Mutational analysis of a nanobody designed against RNA polymerase subunit omega

A lysine stood out at the target site, where the starting model placed it against a nanobody phenylalanine, in a salt bridge with a glutamate and close to another positive charge. It belonged to a largely helical surface of DNA-directed RNA polymerase subunit omega from Verrucomicrobiota. All structures and mutational effects were computed, and none was measured experimentally.

Target sequence: MNTRYIEEAAKVVTNKQQLVNMVSKRVRELNAGSRPMVETDLSMGLADVALAEIAAGKLGTDVFPVNEGEEVQIA

Starting nanobody (VHH) sequence: EVQLVESGGGLVQPGGSLTLSCAASGFTLNIILNAWYRQAPGKKRELVAFILGGDSPEYMDSVKGRFTISRDNAKNSVYLQMNSLRAEDTAVYYCAALSEGRPGFSWGQGTLVTVSS

Modelled complex:
């Protein structure tokens, strides 16, 4: 994990809860086969890609609400 | 699946300190985010602090300067050092982890922190 991606993404999305929600959702989308919206290389995991996309302004903040839904306890 | 177990909760006086621990086991490879959440009675669960990538801590404004989150990858453990505790910090604290390539957050069982005279 390259901490530079985290730092750059945090500069773009300053609301911490929104940043967590964006990473979680985008990693899920990428894992399900969505195409990256930034250039990638073999050193990048899906979280690195998601963070780079956020840092590049490729993800709209209005699709990642600041409110997260009610968390459900998983049995 | 990742299993998370919190410990270190207890009763502490205002101004006091506690260290919470979260031990991860199971499929701990590819954990990309560790977080602490808390839930006070009658309130919704709220984010407290998180680490992306193991060494980039971030804090909600309500705890910034008082709490420190850290991660020990060798022990698969995450810690929350809580200083200058206030009555408003009273809550059940939950450790959470997000793994790359796996469904959503994994959650621990919670550990109670009570800040009271």
């Amino acid at each position: 994990m390259n901490t530079r991606y985290i730092e750059e993404a945090a500069k773009v999305v300053t609301n911490k809860q929104q940043l967590v929600n964006m990473v979680s959702k985008r990693v899920r989308e990428l894992n399900a086969g969505s195409r990256p919206m930034v250039e990638t290389d073999l050193s990048m995991g899906l979280a690195d890609v998601a963070l780079a996309e956020i840092a590049a302004g490729k993800l709209g903040t209005d699709v990642f609400p600041v409110n997260e839904g009610e968390e459900v306890q998983i049995a | 699946e990742v299993q998370l177990v919190e410990s270190g909760g207890g009763l502490v006086q205002p101004g006091g300190s506690l260290t919470l621990s979260c031990a991860a086991s199971g499929f701990t490879l590819n954990i990309i985010l560790n977080a602490w959440y808390r839930q006070a009675p009658g309130k919704k669960r709220e984010l407290v602090a998180f680490i992306l990538g193991g060494d980039s801590p971030e804090y909600m404004d309500s705890v910034k300067g008082r709490f420190t989150i850290s991660r020990d990858n060798a022990k698969n453990s995450v810690y929350l050092q809580m200083n200058s505790l206030r009555a408003e910090d009273t809550a059940v604290y939950y450790c959470a982890a997000l793994s790359e390539g796996r469904p959503g957050f994994s959650w621990g069982q919670g550990t109670l922190v009570t800040v009271s005279s």

Numbering ran sequentially along each chain, without an antibody scheme, making that target lysine Lys16. Each candidate was derived from the template, the best design at the time, and all mutations were in the binder.

(1) The mutations p.Tyr59Arg/p.Gly104Gln replaced a CDR2 tyrosine that grazed target Lys16 and a CDR3 glycine that grazed target Arg28. On assessment, the candidate was predicted to perform like the template, which was retained. No reliable pose emerged, but the marginal contacts of the original residues may explain the tolerance.

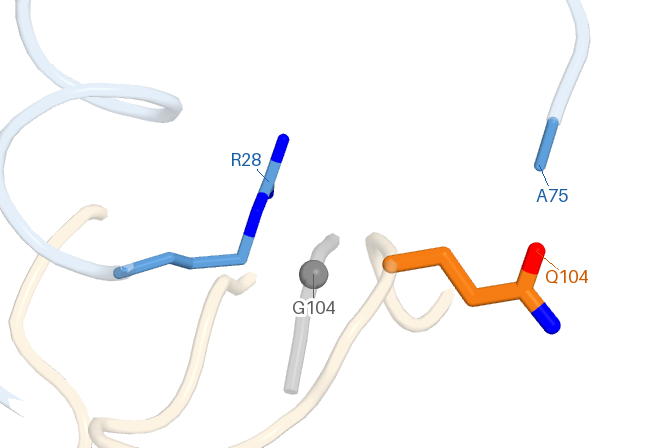
Close-up of p.Gly104Gln, with the old residue in gray, the new side chain in orange and target Arg28 and Ala75 in blue. Here and below, any dashes link polar atoms that lie close in one sampled model; the text counts only contacts that most of the models share.

(2) In p.Phe50Leu/p.Gly101Ser, the CDR2 phenylalanine had rested against target Lys16 and Val20, while the CDR3 glycine had scarcely reached target Asn31. The variant's predicted affinity decreased, and the template was kept. Its contacts could not be assigned. Leucine may have covered less surface than the aromatic ring, although the serine could also have contributed.

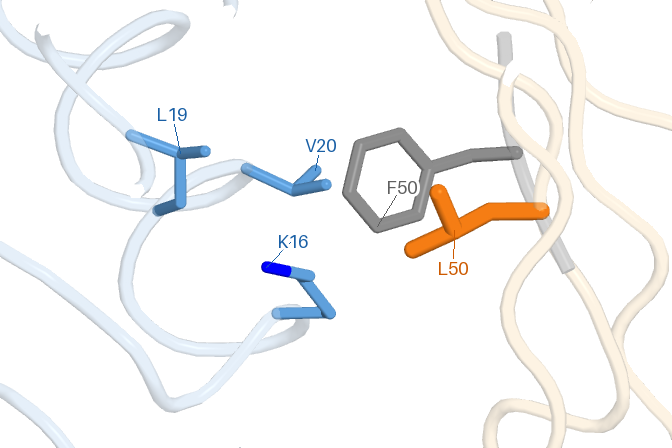
The p.Phe50Leu site with target Lys16, Leu19 and Val20.

(3) The pair p.Ile32Gln/p.Glu58Tyr altered a CDR1 isoleucine lying against target Met1 and Ala47, and the CDR2 glutamate that formed the salt bridge with target Lys16. With these mutations, the complex was expected to be less stable, so neither was kept. The pose was uncertain, and the loss of a nonpolar contact could not be separated from the exchange of a charge for a bulky ring.

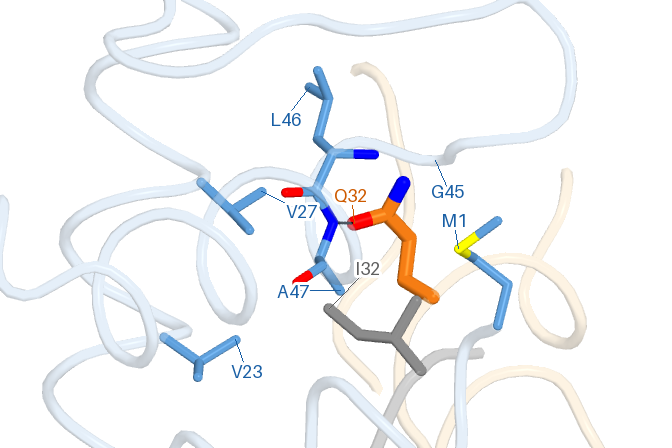
The p.Ile32Gln site with target Met1, Val27, Leu46 and Ala47.

(4) In p.Ser56Met/p.Leu98Arg, the CDR2 serine had brushed target Thr3 and Ile6, and the CDR3 leucine had packed against target Ser24. Were the binder to take on both, the predicted result would be weaker binding, and the template stood. No dependable pose was obtained. A long cationic side chain may have fitted poorly against a target helix already bearing Arg28.

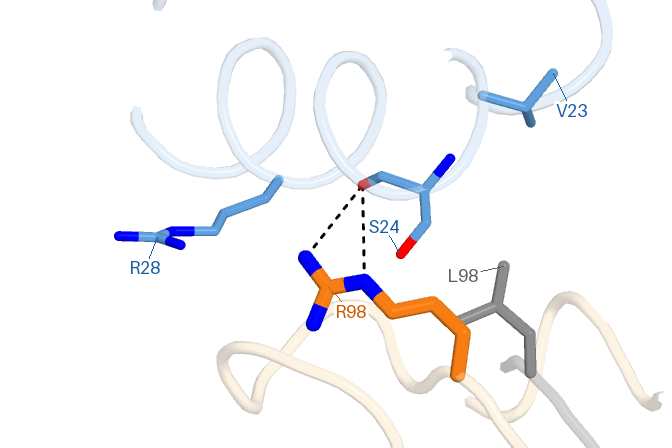
The p.Leu98Arg site with target Val23, Ser24 and Arg28.

(5) The mutations p.Phe50Met/p.Leu98Asp replaced the ring on target Lys16 and Val20 and the leucine on target Ser24. This candidate underperformed the template in the calculation and was set aside. Its placement was unresolved, but two hydrophobic contacts had been altered at once, and burying an aspartate without a partner is generally costly.

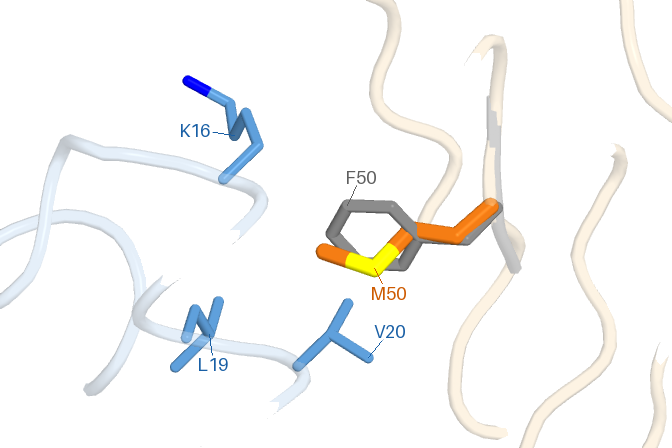
The p.Phe50Met variant laid onto the template's pose, with target Lys16, Leu19 and Val20.

(6) In p.Gly53Ser/p.Glu100Arg, the CDR2 glycine had lightly touched target Met1 and Ile6. The CDR3 glutamate had lain against target Gly45 and Leu46, hydrogen-bonding to the backbone of Leu46 and Ala47. Computed affinity fell, leaving the template unchanged. Although no pose was secure, arginine presumably could not replace the carboxylate as an acceptor for the backbone amides at the start of this target helix.

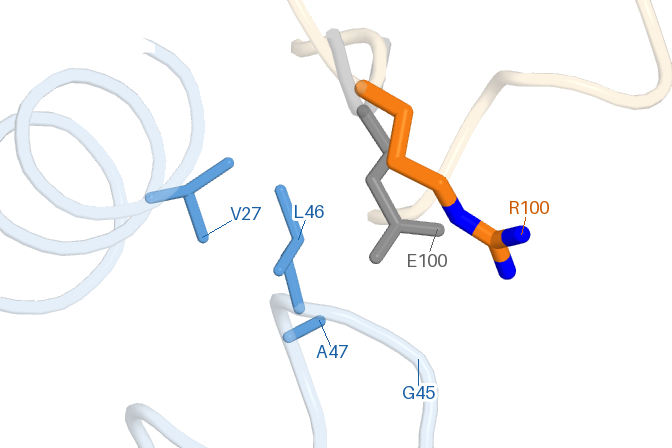
The p.Glu100Arg variant laid onto the template's pose, with target Val27, Gly45, Leu46 and Ala47.

(7) The pair p.Glu58Leu/p.Gly101Leu replaced the salt-bridge partner of target Lys16 and the glycine near target Asn31. Assuming both mutations, the modelled complex was about as stable as before, and the template was retained. Leu58 packed against target Ile6 and Lys16, whereas Leu101 remained peripheral. Binder Phe50 and Phe105 gained contacts with target Ile6 and Val72, respectively, and binder Glu100 lost its packing on target Gly45 but gained a backbone hydrogen bond to Asn31. These additions may have offset the missing salt bridge.

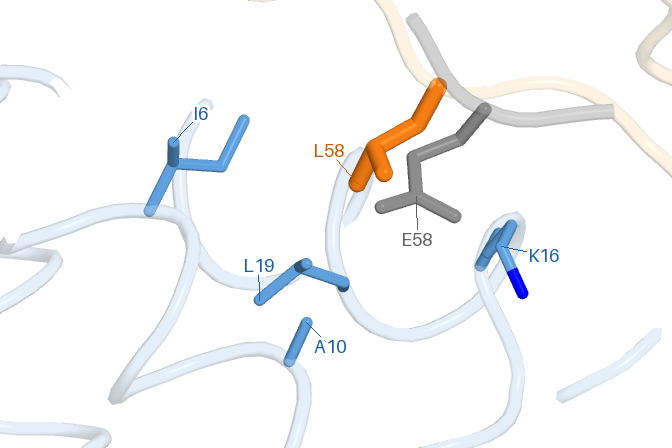
The p.Glu58Leu site with target Ile6, Ala10, Lys16 and Leu19.

(8) In p.Gly53Ile/p.Phe105Gln, the glycine had skirted target Met1 and Ile6, and the CDR3 phenylalanine had covered target Val20 and Ser24. Adopting both was predicted to weaken binding, and neither was carried forward. The new contacts were indeterminate. Glutamine may have been a poor cover for the valine, or isoleucine may have crowded CDR2.

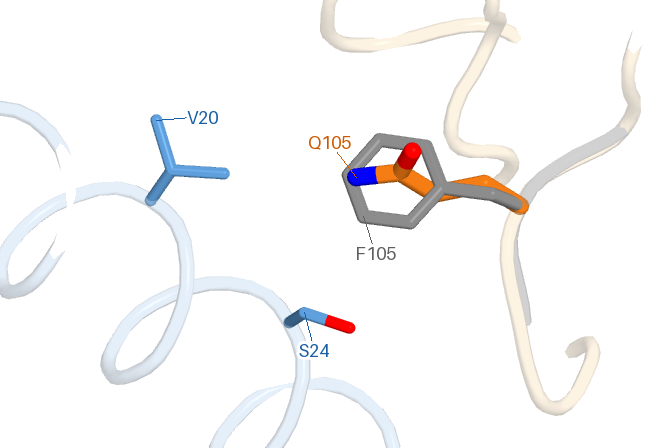
The p.Phe105Gln variant laid onto the template's pose, with target Val20 and Ser24.

(9) The mutations p.Glu58Ser/p.Tyr59Gln changed CDR2 neighbours, one ion-paired with target Lys16 and the other just reaching it. The candidate was predicted to perform much like the template and did not replace it. Ser58 hydrogen-bonded to the lysine, Gln59 made a backbone hydrogen bond to it, and binder Leu52 gained contact with target Val23. Neutral polar contacts could apparently stand in for the ion pair.

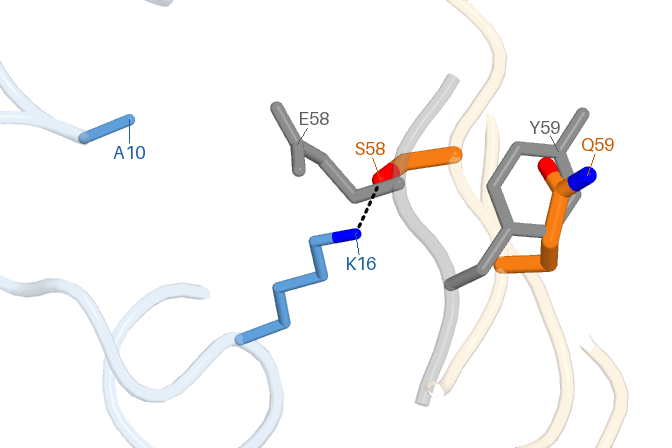
The p.Glu58Ser/p.Tyr59Gln sites with target Ala10 and Lys16.

(10) The combination p.Phe50Asn/p.Ser56Gln/p.Leu98Ser affected the ring on target Lys16 and Val20, the serine bordering target Thr3 and Ile6, and the leucine on target Ser24. Predicted affinity decreased, and the template stayed. The binder could not be placed with confidence, but smaller polar residues at positions 50 and 98 probably sacrificed hydrophobic packing.

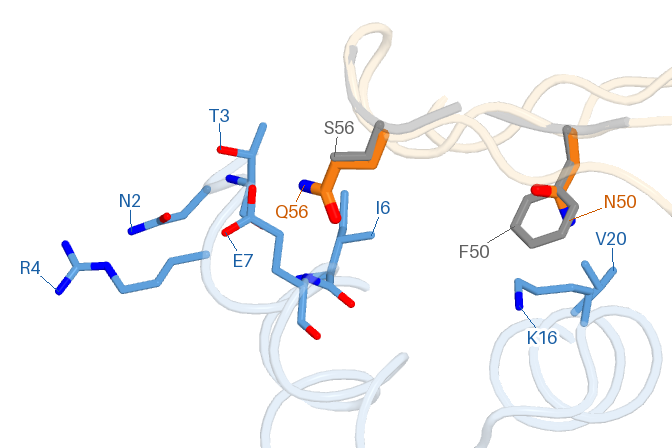
The p.Phe50Asn/p.Ser56Gln sites laid onto the template's pose, with target Thr3, Ile6, Lys16 and Val20.

(11) In p.Phe50Ser/p.Leu52Val/p.Glu58Val, all in CDR2, the phenylalanine had contacted target Lys16 and Val20, the leucine Ile6, and the glutamate Lys16. With all three acquired, the complex was expected to be less stable, and the candidate was dropped. No trustworthy pose resulted, though shortening these side chains together plausibly left the target's nonpolar patch poorly covered.

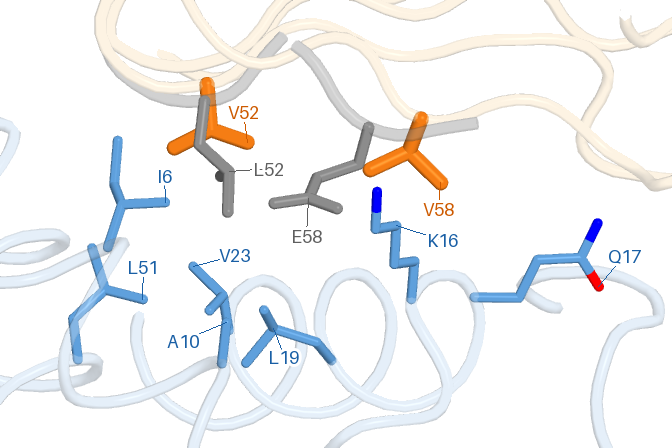
The p.Leu52Val/p.Glu58Val sites with target Ile6, Lys16, Val23 and Leu51.

(12) The pair p.Glu58Ser/p.Gly104Met replaced the glutamate paired with target Lys16 and the glycine beside target Arg28. Were both introduced, predicted binding would weaken, so the template was kept. The pose was unresolved. Ser58 had been tolerated alongside Gln59, as had Gln104 alongside Arg59, suggesting either that methionine in particular was unsuitable or that the serine depended on its neighbour.

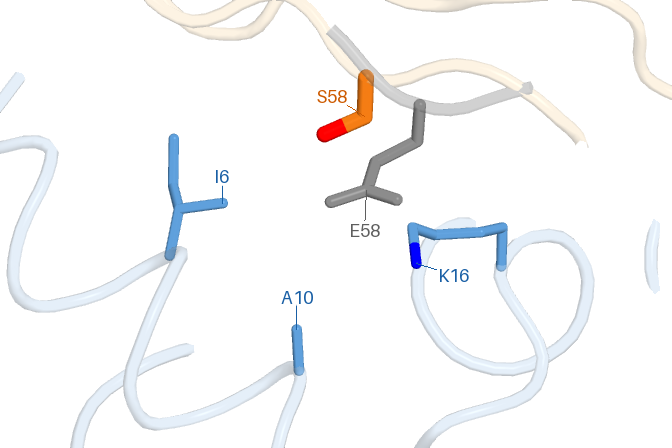
The p.Glu58Ser site with target Ile6, Ala10 and Lys16.

(13) In p.Leu52Asn/p.Gly101Ala, the leucine had leaned on target Ile6 and the glycine had grazed target Asn31. The binder was computed to underperform the template and was discarded. Its contacts were uncertain, but position 101 had accommodated leucine in candidate 7, making a polar amide against the target isoleucine the likelier cause.

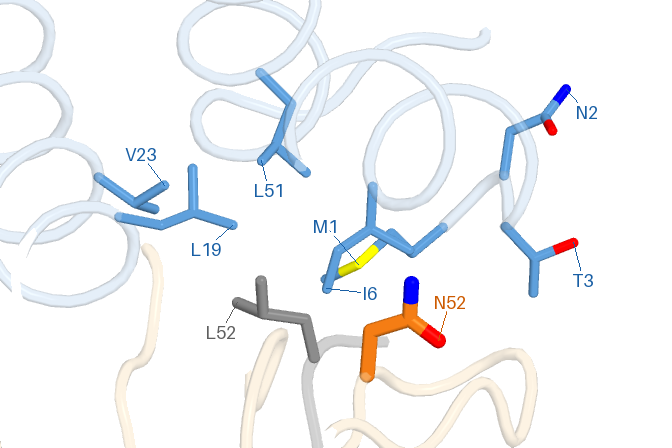
The p.Leu52Asn site with target Ile6, Leu19, Val23 and Leu51.

(14) The mutations p.Ile32Glu/p.Pro57Thr replaced the isoleucine on target Met1 and Ala47 and a CDR2 proline with no persistent target contact. The variant's predicted affinity increased, and it became the template. In a shifted pose, Glu32 packed against target Val27, Gly45, Leu46 and Ala47 and hydrogen-bonded to the backbone of the last two, taking over from binder Glu100. Thr57 only brushed target Ile6, while binder Leu33, Phe50 and Leu52 gained contacts with target Ser24, Ile6 and Ala47, respectively. Capping the helix from CDR1 may have seated the binder better, although removing the proline could also have helped.

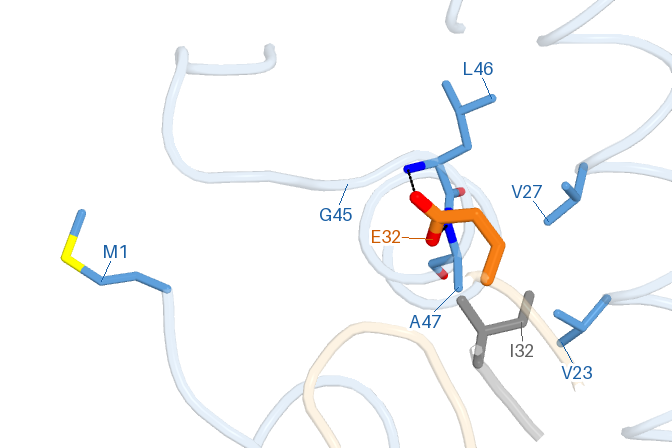
The p.Ile32Glu site with target Met1, Val27, Gly45, Leu46 and Ala47.

(15) In p.Gly54Ser/p.Glu58Asp/p.Glu100Arg, neither Gly54 in CDR2 nor Glu100 had held a steady contact in the new template, whereas Glu58 had touched target Ile6 and ion-paired with Lys16. Given these mutations, the modelled complex was more stable, and all three were carried forward. Asp58 preserved the glutamate's contacts, Ser54 just reached target Asp48, and Arg100 lay against target Leu46. Binder Leu47 gained a backbone hydrogen bond to target Gln17, although the recent Leu33 and Leu52 contacts were lost, as was a salt bridge from binder Asp61 to target Lys16. In contrast to candidate 6, arginine was probably acceptable because Glu32 now capped the helix.

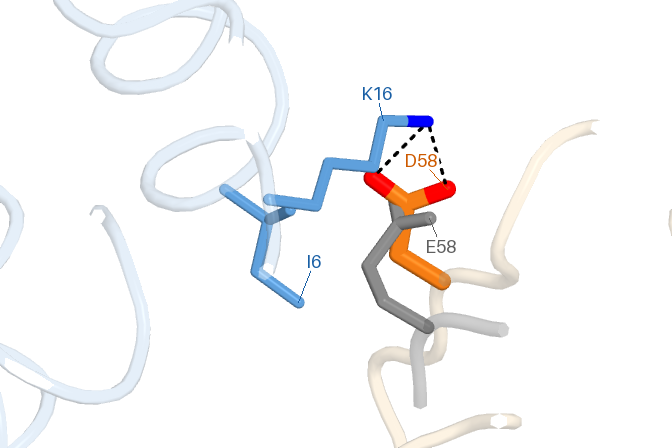
The p.Glu58Asp site with target Ile6 and Lys16.

(16) The combination p.Ser54Gly/p.Ser99Leu/p.Arg100Glu changed the serine near target Asp48, a CDR3 serine without lasting contact, and the arginine on target Leu46. Taking on all three was predicted to cause a large loss of binding, and the template stood. Gly54 made no steady contact, and Leu99 and Glu100 only grazed target Asn31. Lost packing on Leu46 may have contributed, but the contacts did not fully explain so large an effect.

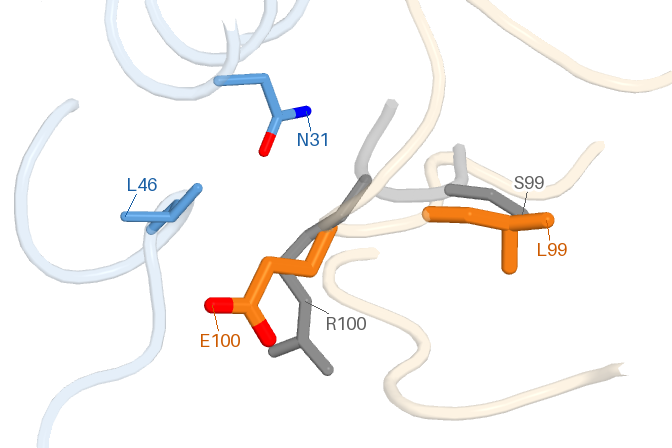
The p.Ser99Leu/p.Arg100Glu sites with target Asn31 and Leu46.

(17) The pair p.Asp55Gly/p.Arg102Gly removed charged side chains from CDR2 and CDR3, neither in steady contact with the target. The candidate was predicted to outperform the template and replaced it. Gly55 remained out of contact and Gly102 lightly touched target Arg28. Binder Phe105 gained packing on target Ser24, while binder Ser56 lost its packing on target Ile6. The contacts offered little explanation, though freer loops or less repulsion from Arg28 were possibilities.

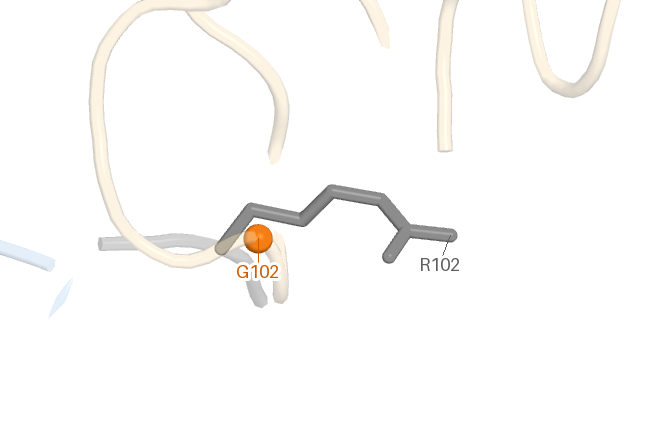
The p.Arg102Gly site, with the earlier binder laid onto the candidate's pose and no target residue near enough to be drawn.

(18) In p.Glu32Leu/p.Pro103Gly, the glutamate had packed against target Leu46 and hydrogen-bonded to the backbone there and at Ala47, while the CDR3 proline had skimmed target Arg28, Ile74 and Ala75. Predicted affinity decreased, and the template was retained. Leu32 packed against target Val27 and Leu46, Gly103 grazed only Arg28, and binder Gly101 gained a backbone hydrogen bond to target Asn31. These contacts probably failed to compensate for the lost helix cap, although a looser CDR3 may have shared responsibility.

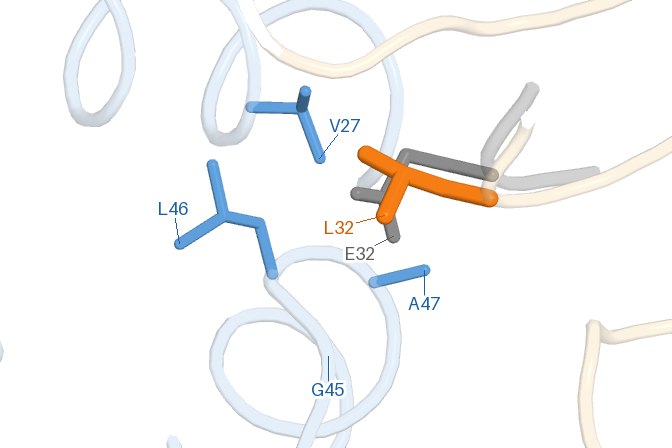
The p.Glu32Leu site with target Val27, Gly45, Leu46 and Ala47.

The best design overall was candidate 17, carrying p.Ile32Glu/p.Gly54Ser/p.Asp55Gly/p.Pro57Thr/p.Glu58Asp/p.Glu100Arg/p.Arg102Gly. Its predicted binding was far better than that of the starting nanobody, and its interface was modelled with moderate confidence.

Final sequence: EVQLVESGGGLVQPGGSLTLSCAASGFTLNIELNAWYRQAPGKKRELVAFILGSGSTDYMDSVKGRFTISRDNAKNSVYLQMNSLRAEDTAVYYCAALSRGGPGFSWGQGTLVTVSS

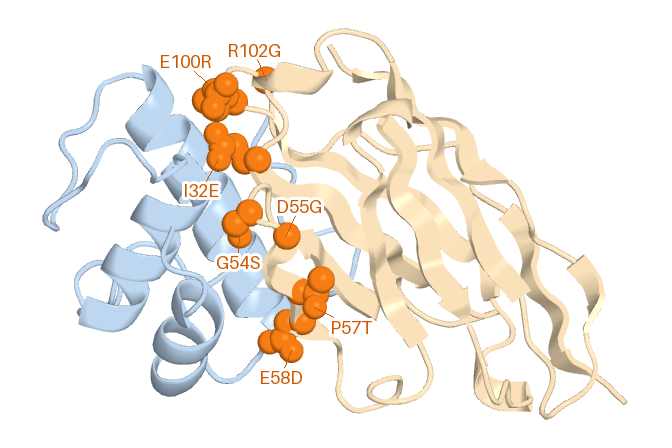
The whole final complex, with the target in pale blue, the binder in pale orange and side chains differing from the start as orange spheres.

Taken together, the predictions favored a hydrophobic core flanked by polar anchors, although no mutation was tested alone. In the final model, binder Phe50 covered target Ile6 and Val20, Leu52 met Ile6 and Leu51, Leu98 lay along Val23, Ser24 and Val27, and Phe105 covered Val20 and Ser24. The framework extended this surface, with Leu47 on target Lys16, Gln17 and Val20, Trp107 on target Gly69, and Arg45 ion-paired with target Glu70.

On one flank, the predictions favored a carboxylate facing the backbone of target Leu46 and Ala47, best supplied by binder Glu32, with Arg100 packed against the same leucine. On the other, binder Asp58 and a backbone hydrogen bond from Tyr59 engaged target Lys16, although leucine or serine at position 58 was tolerated in some combinations. Small loop residues, namely Ser54 against target Met1 and glycines at 55 and 102, accompanied predicted gains. The changes to avoid, on this evidence, were smaller or more polar residues at binder positions 50, 52 and 105, charged or polar residues at 98, and any mutation that left the start of the target's Leu46 helix without a hydrogen-bond acceptor.